Q: The target is a bacterial restriction endonuclease subunit S, or possibly one domain of it: MKMEEWKECKLSDIVEINPTESLKKGTVAKKIGMDVLQPYCRAIPSFSFEPYTGGTKFKNGDTIMARITPCLENGKTAMVNILDDNEIGFGSTEYIVFRAKNNITDPFFVYYLVTSD

The starting design is a 92-residue minibinder: DRRVRRLKRIFERARRDADPERRRHYEIGLEMLDNMEVLEDTGDVRRARPRSSAGNEVELEVTKDSGKVRRRDVNPPEVPPAVINILAAVLR

Predicted structure:
């Protein structure tokens, strides 16, 4: 019988927070503004095409969460579902982005984890 | 307990949206949450052993003052790493 080694467990083992993405300024990309997010709604109902000038970037499958009140308190947290696999979208500087690590978990688990009480 | 119920709801919701392979992973996780045997509960640490009927088994250790969670694979059957890491990460 063989003793296994103890391993520390951290949230960062399964979720990447505010992952770095590159998007050249001026690139027309899909924007998800704070005003588009619905309270307590996973789905993103609409987006606009705008030149990137700044703001938080993300990929499909990411959970984006408003970090400022009252938007945070109103449950403005959504899972990005309107991008292609390699496509970069952007939105408010006040988003926190949570990304599931591919070999570890999946986007739905991350969304429900982030939105749980 | 409220923490266990919260974790079960997270697993249940994720399972509902998952493809068939990932659904099985969450079913294993739910079973392990239901079968968590407490091994040790001292002033410093709590240890538990969630396991499934499929032979998935880990030991979890929570250090009470820091909230730090550690895990140890007891029998190394092939258990998908995502299930174990998810279980360990959210049982703080």
């Amino acid at each position: 019988m063989k003793m296994e080694e103890w391993k520390e467990c951290k949230l960062s083992d399964i979720v990447e927070i505010n992952p770095t993405e590159s998007l050249k300024k001026g690139t027309v990309a899909k924007k998800i503004g704070m005003d588009v997010l619905q309270p307590y709604c996973r789905a993103i109902p609409s987006f606009s095409f705008e030149p990137y000038t700044g703001g938080t970037k993300f990929k499909n499958g990411d959970t984006i969460m408003a970090r400022i009140t009252p938007c945070l308190e109103n449950g403005k947290t959504a899972m990005v579902n309107i991008l292609d696999d390699n496509e970069i979208g952007f939105g408010s500087t006040e988003y926190i982005v949570f990304r599931a690590k591919n070999n570890i978990t999946d986007p739905f688990f991350v969304y429900y984890l982030v939105t749980s009480d | 307990d409220r923490r266990v119920r919260r974790l079960k709801r997270i697993f249940e919701r994720a399972r509902r949206d998952a493809d068939p392979e990932r659904r099985r992973h969450y079913e294993i996780g739910l079973e392990m949450l239901d079968n968590m045997e407490v091994l040790e509960d001292t002033g410093d640490v709590r240890r538990a052993r969630p396991r499934s009927s499929a032979g998935n088994e880990v030991e979890l250790e929570v250090t009470k003052d820091s909230g730090k969670v550690r895990r140890r694979d007891v029998n190394p059957p092939e258990v998908p790493p995502a299930v174990i890491n998810i279980l360990a990460a959210v049982l703080r």

Where do they meet?

A: Binder helices 1, 2 and 3 gather around the target's Phe109, with helix 1 also covering its Tyr112 and Leu113. Binder strand 4 pairs with the target's backbone at Lys7 and Cys9. All structures and binding outcomes here are predicted, not measured.

Q: Rate the predicted effect of L60V: helps, hurts, or neutral?

A: Neutral. On binder strand 3, leucine and the smaller valine both only graze the target's Trp6. The starting design remains the incumbent.

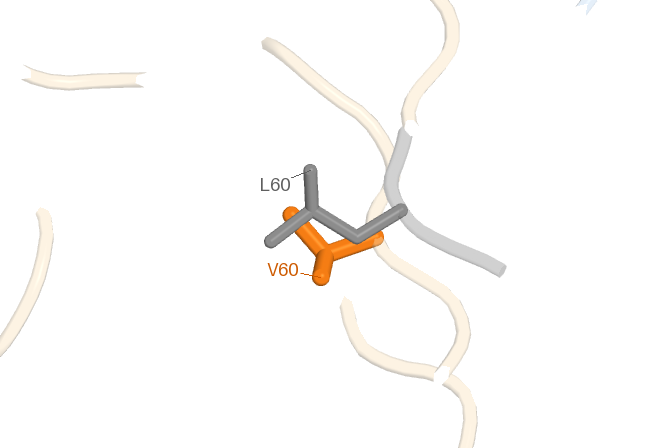
L60V, with no target residue near enough to draw; close-ups show old side chains in gray, new ones in orange and target residues in blue. Here and below, any dashes link polar atoms that lie close in one sampled model; only those that persist from model to model count as bonds in the text.

Q: Is the I10L candidate a predicted improvement or a regression?

A: A regression. From helix 1, Ile10 packs against the target's Phe109, Tyr112, Leu113 and Ser116. Leucine keeps only Tyr112 and Ser116, and a new salt bridge from binder Lys68 to target Glu8 does not compensate. Where the side chain branches seems to matter here.

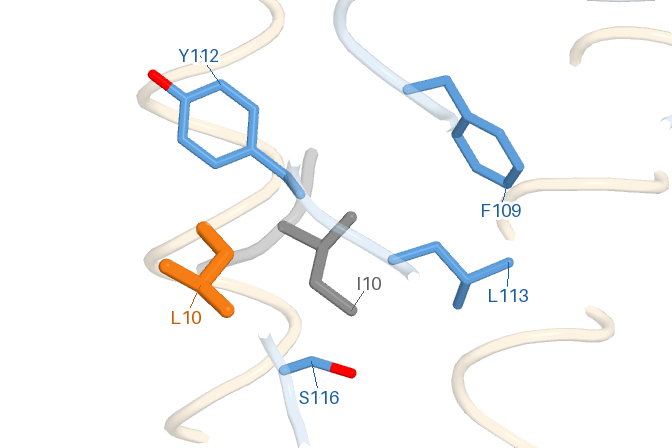
I10L beside target Phe109, Tyr112, Leu113 and Ser116.

Q: Is L60P+A89G expected to engage the target more strongly?

A: No, far less strongly, and no reliable pose emerges. Neither original residue makes firm target contact. Proline may disrupt strand 3 and glycine may loosen helix 3, but their effects cannot be separated.

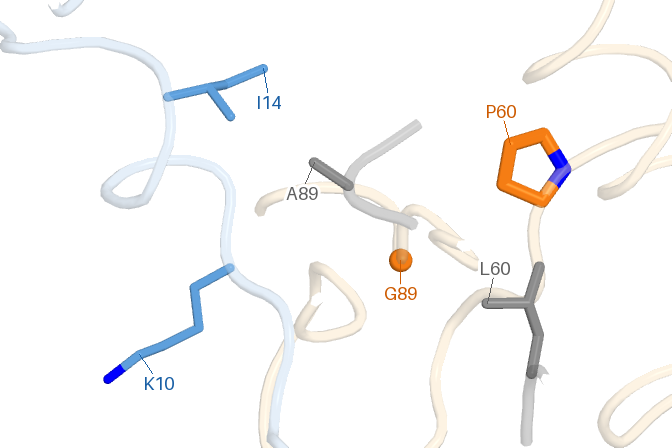
L60P+A89G laid onto the earlier pose, with target Lys10 and Ile14.

Q: What would you anticipate from I86M+A88T?

A: A predicted improvement, making this the incumbent. On helix 3, the longer Met86 keeps isoleucine's contact with target Phe109 and also reaches Thr105, while Thr88 sits against target Cys9 as alanine did. Binder Ala82 leaves target Ile104, but binder Arg72, Val74 and Asn75 pick up the target's N-terminus. Neither change can be credited alone.

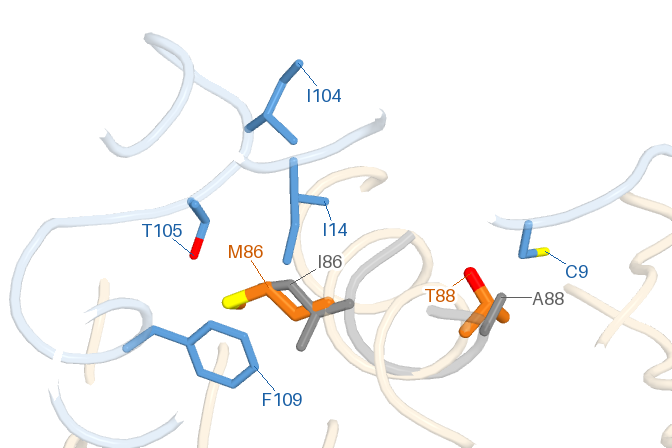
I86M+A88T with target Cys9, Ile14, Ile104, Thr105 and Phe109.

Q: Is R71Q a gain or a loss for predicted binding?

A: Seemingly a large loss. On strand 4, glutamine keeps arginine's backbone hydrogen bond to target Lys7 and its packing on Lys7 and Cys9, while removing a like-charge encounter with Lys7. However, binder Asp73 and Asn75 lose backbone bonds to target Glu4 and Lys2, so arginine may support the pairing further along.

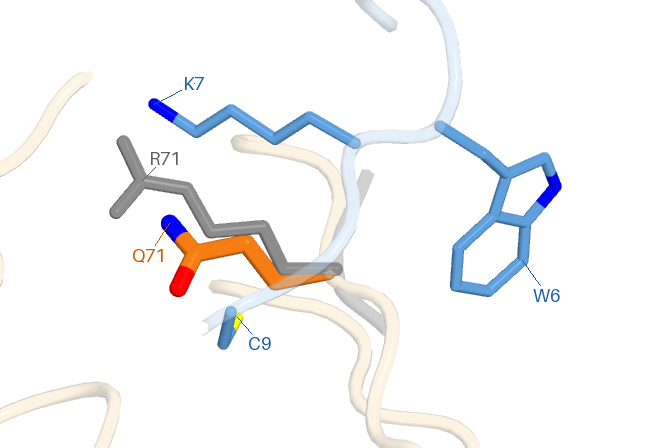
R71Q near target Trp6, Lys7 and Cys9.

Q: Sort R6G+D73W by prediction: stronger binder, weaker binder, or no change.

A: Weaker binder. Glycine in helix 1 gives up Arg6's hydrogen bonds to target Ser116 and the Asp117 backbone. Trp73 on strand 4 still pairs with target Glu4 but lacks aspartate's salt bridge to Lys7, and binder Asn75 loses its hold too. Either change could be responsible.

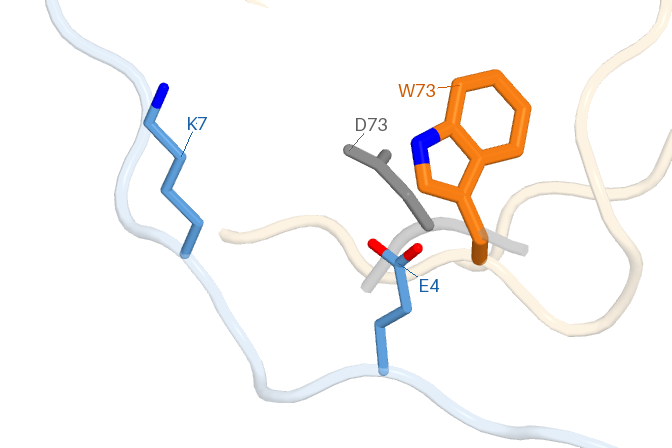
D73W next to target Glu4 and Lys7.

Q: Rate L7R+F11A: is it predicted to help, hurt, or do neither?

A: It hurts badly, leaving no dependable pose. Leu7 and Phe11 on helix 1 both packed against target Phe109. Making one charged and the other small probably strips that ring of hydrophobic cover.

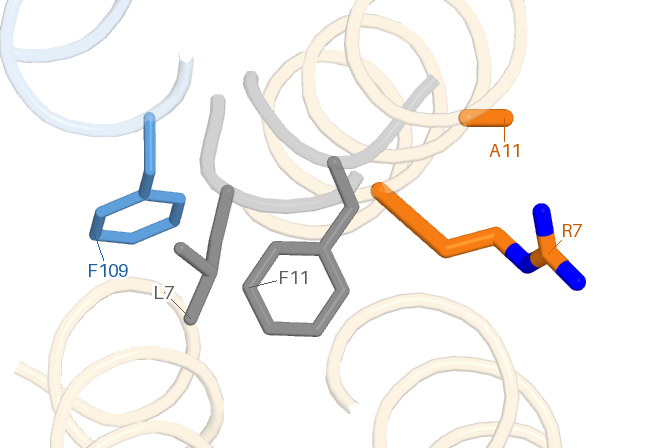
L7R+F11A laid onto the earlier pose, with target Phe109.

Q: On the current incumbent, is L60V a predicted improvement or a regression?

A: An improvement, and it is carried forward. Valine still only brushes target Trp6. Binder Arg47 now packs on Trp6, while binder Arg70 and Asp73 lose contacts with target Lys7. Valine generally suits strands, but the contacts do not explain why this change was neutral earlier.

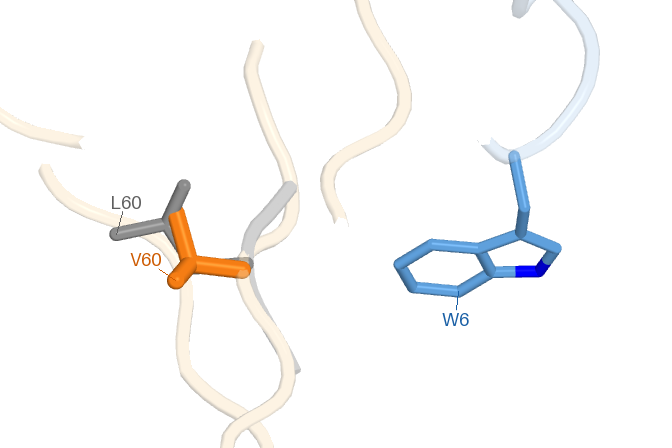
L60V with target Trp6.

Q: Will K68E strengthen predicted binding?

A: No, it stays about the same, so the incumbent stands. On strand 4, lysine's packing against target Glu8 gives way to like charges side by side. Charge appears to matter little here.

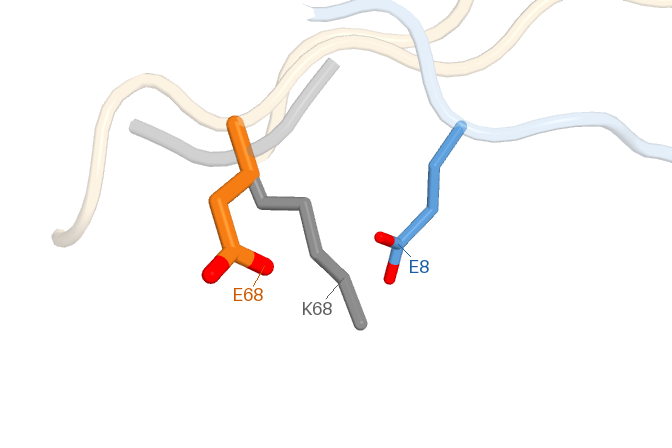
K68E beside target Glu8.

Q: What outcome would you expect from R71H?

A: A predicted decline. Like glutamine, histidine preserves the backbone bond to target Lys7 and the packing on Lys7 and Cys9. Elsewhere, binder Ala14 loses target Phe109 and binder Arg72 loses Glu5. Arginine beats both replacements despite its positive neighbor, though its own contacts do not show why.

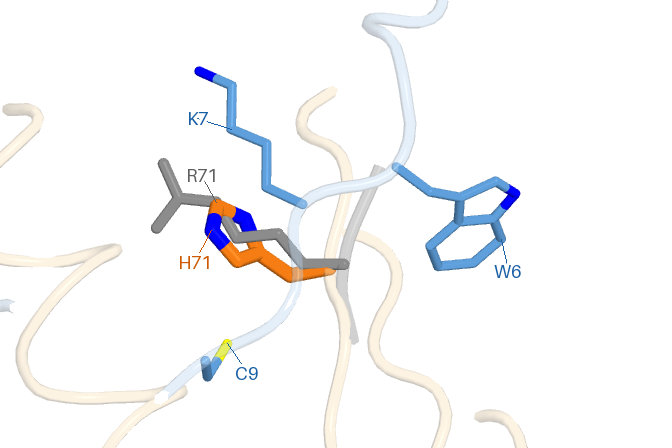
R71H near target Trp6, Lys7 and Cys9.

Q: Is I10L a predicted gain or loss on this incumbent?

A: Seemingly a loss again. Leucine now holds target Tyr112 and Leu113 but misses Phe109 and Ser116. Losing Phe109 is common to both leucine candidates, suggesting that isoleucine's shape is what reaches it.

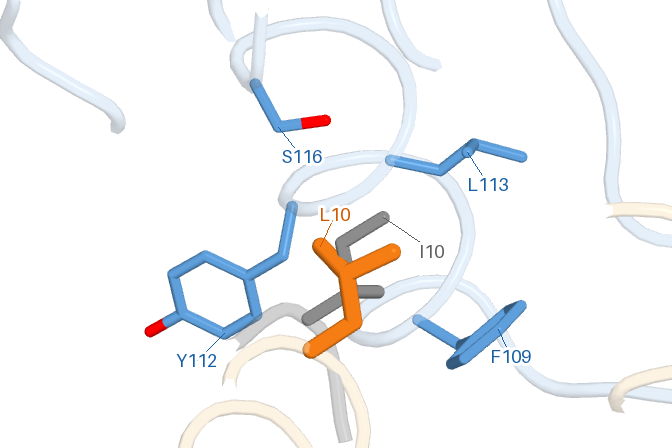
I10L with target Phe109, Tyr112, Leu113 and Ser116.

Q: Which bin does the prediction give I10R: stronger, weaker, or no change?

A: A much weaker binder. Arginine forms a salt bridge with target Asp117 and keeps Tyr112 and Leu113, but abandons Phe109 and Ser116. Binder Arg6 also loses its hydrogen bond to Ser116. An ion pair seems a poor trade for close hydrophobic packing.

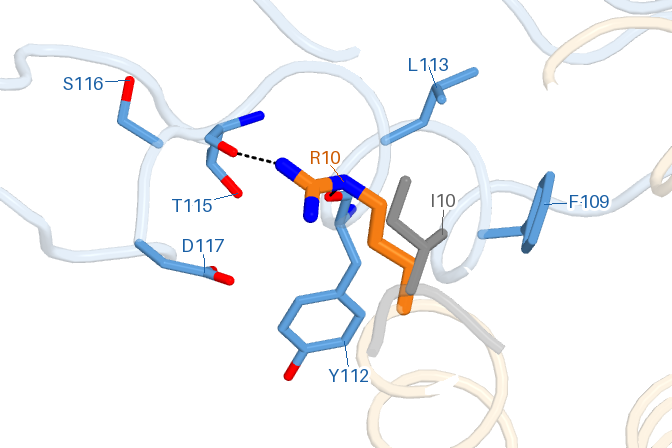
I10R among target Phe109, Tyr112, Leu113, Thr115, Ser116 and Asp117.

Q: Rate Y26N+R70L for predicted binding: helps, hurts, or neutral?

A: It hurts severely, and the binder cannot be placed with confidence. Tyr26 on helix 2 hydrogen-bonded to target Asp106 and packed on Phe109, while Arg70 on strand 4 lay against target Trp6. Both parts of the site are disturbed at once, so the cause is unresolved.

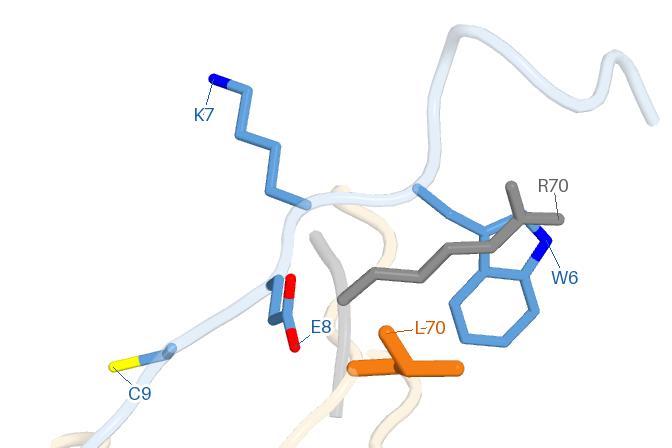
R70L with target Trp6, Lys7, Glu8 and Cys9.

Q: Is K68P computed to be an improvement or a regression?

A: A regression. Proline touches target Glu8 as lysine did, so that contact offers no explanation. Since glutamate was tolerated, proline's constrained backbone and missing amide hydrogen may unsettle strand 4.

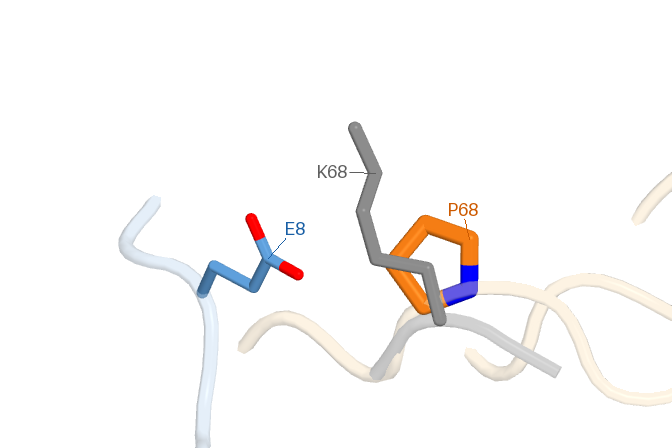
K68P beside target Glu8.

Q: Is V90A expected to engage the target more strongly?

A: Yes, more strongly, and it becomes the incumbent. On helix 3, alanine retains valine's packing against target Phe109 and Leu113, although binder Asn85 slips off target Ile104. No added contact explains the gain; alanine may favor the helix or fit a tight space better.

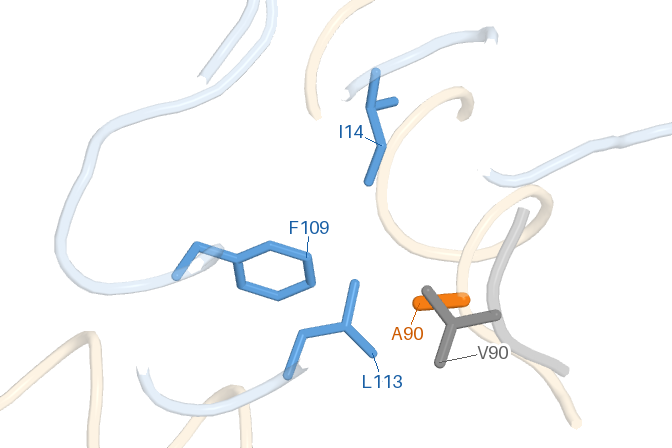
V90A with target Ile14, Phe109 and Leu113.

Q: What would you anticipate from R16H?

A: Essentially no change in predicted binding. Neither side chain makes a lasting target contact from this spot on helix 1, and Arg16 stays.

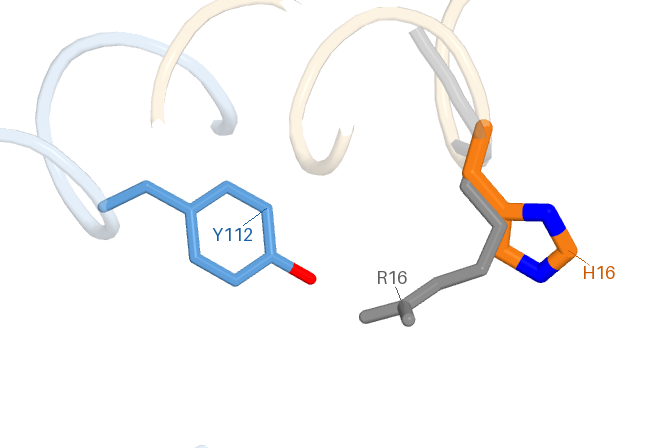
R16H near target Tyr112.

Q: Is D73H a predicted gain or loss?

A: Seemingly neither, so it is not kept. Histidine still packs on target Glu4 but loses aspartate's backbone bond to it, and binder Asn75 loses its bond to target Lys2. This end of the pairing apparently has some slack, so its loosening may not fully explain the R71Q result.

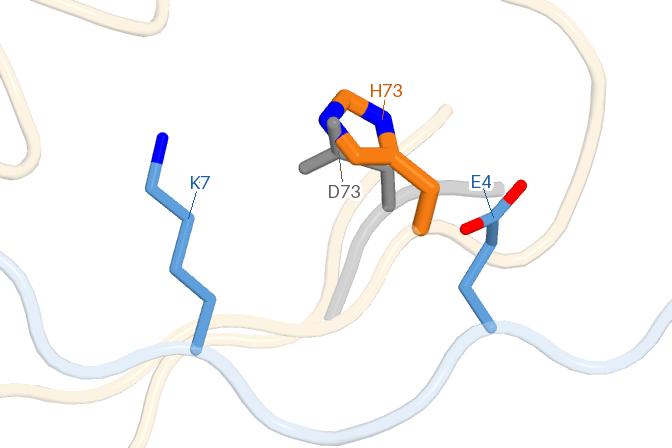
D73H next to target Glu4 and Lys7.

Q: Sort D17L+N85D by prediction: stronger, weaker, or no change.

A: No change, and the incumbent stays. On helix 1, Asp17 formed a salt bridge to target Arg42, hydrogen-bonded to Tyr112 and packed on Phe108. Leucine simply packs against the two rings, perhaps offsetting the lost polar bonds. Position 85 on helix 3 only skims target Ile14 and Ile104 either way.

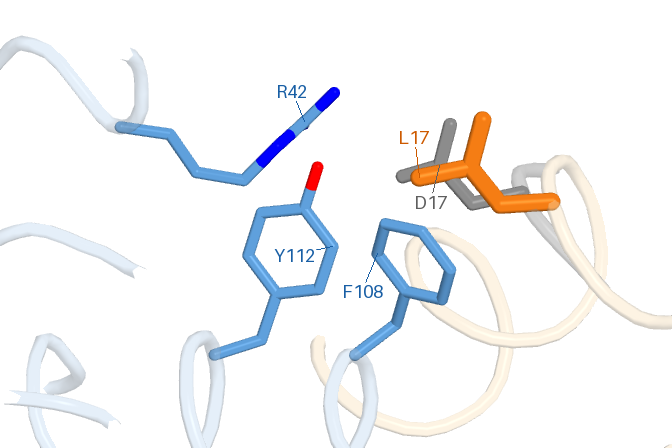
D17L with target Arg42, Phe108 and Tyr112.

Q: Rate the predicted effect of Y26E: helps, hurts, or neutral?

A: Neutral, so tyrosine stays. Glutamate gives up the hydrogen bond to target Asp106 and the packing on Phe109, and puts like charge near Asp106, which loses its salt bridge with binder Arg22. The contacts do not explain this tolerance. It hints that R70L mattered in the earlier pair, although asparagine was never tried alone.

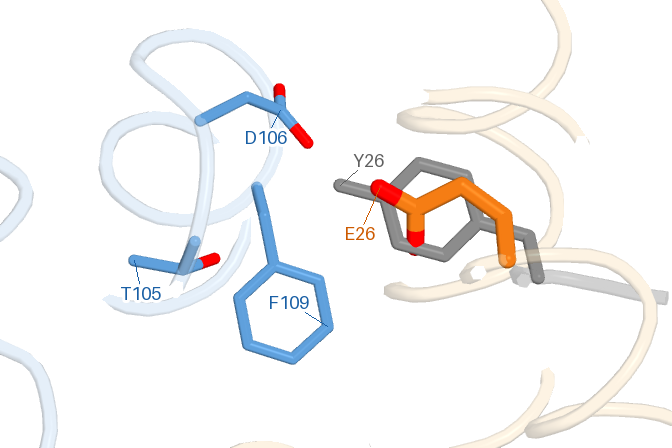
Y26E with target Thr105, Asp106 and Phe109.

Q: Which design comes out best overall?

A: The one carrying L60V+I86M+A88T+V90A, predicted to bind far better than the start, with a confidently modelled interface. Its sequence is: DRRVRRLKRIFERARRDADPERRRHYEIGLEMLDNMEVLEDTGDVRRARPRSSAGNEVEVEVTKDSGKVRRRDVNPPEVPPAVINMLTAALR

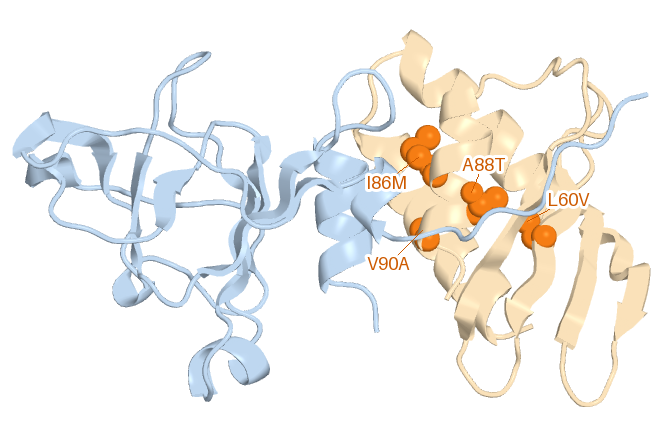
The final complex, with the target pale blue, the binder pale orange and side chains that differ from the start as orange spheres.

Q: What does this target want from a binder?

A: The predictions favor close hydrophobic packing around the target's Phe109 and Leu113. On the binder, that means branched Ile10, small Ala90 and, judged only as pairs, Leu7 with Phe11 and Met86 with Thr88. They also favor strand 4 paired with the target's Lys7 and Cys9, with arginine at 71, and valine at 60 once helix 3 carries Met86 and Thr88. Arg6 and Arg70 are prudent to keep, though neither was changed alone.

Binder positions 16, 17, 26, 68, 73 and 85 each tolerate a replacement without predicted gain. The predictions disfavor leucine or arginine at 10, proline in the strands and, tentatively, glycine in the helices. An extra salt bridge or a removed like-charge pair is no assurance of stronger predicted binding.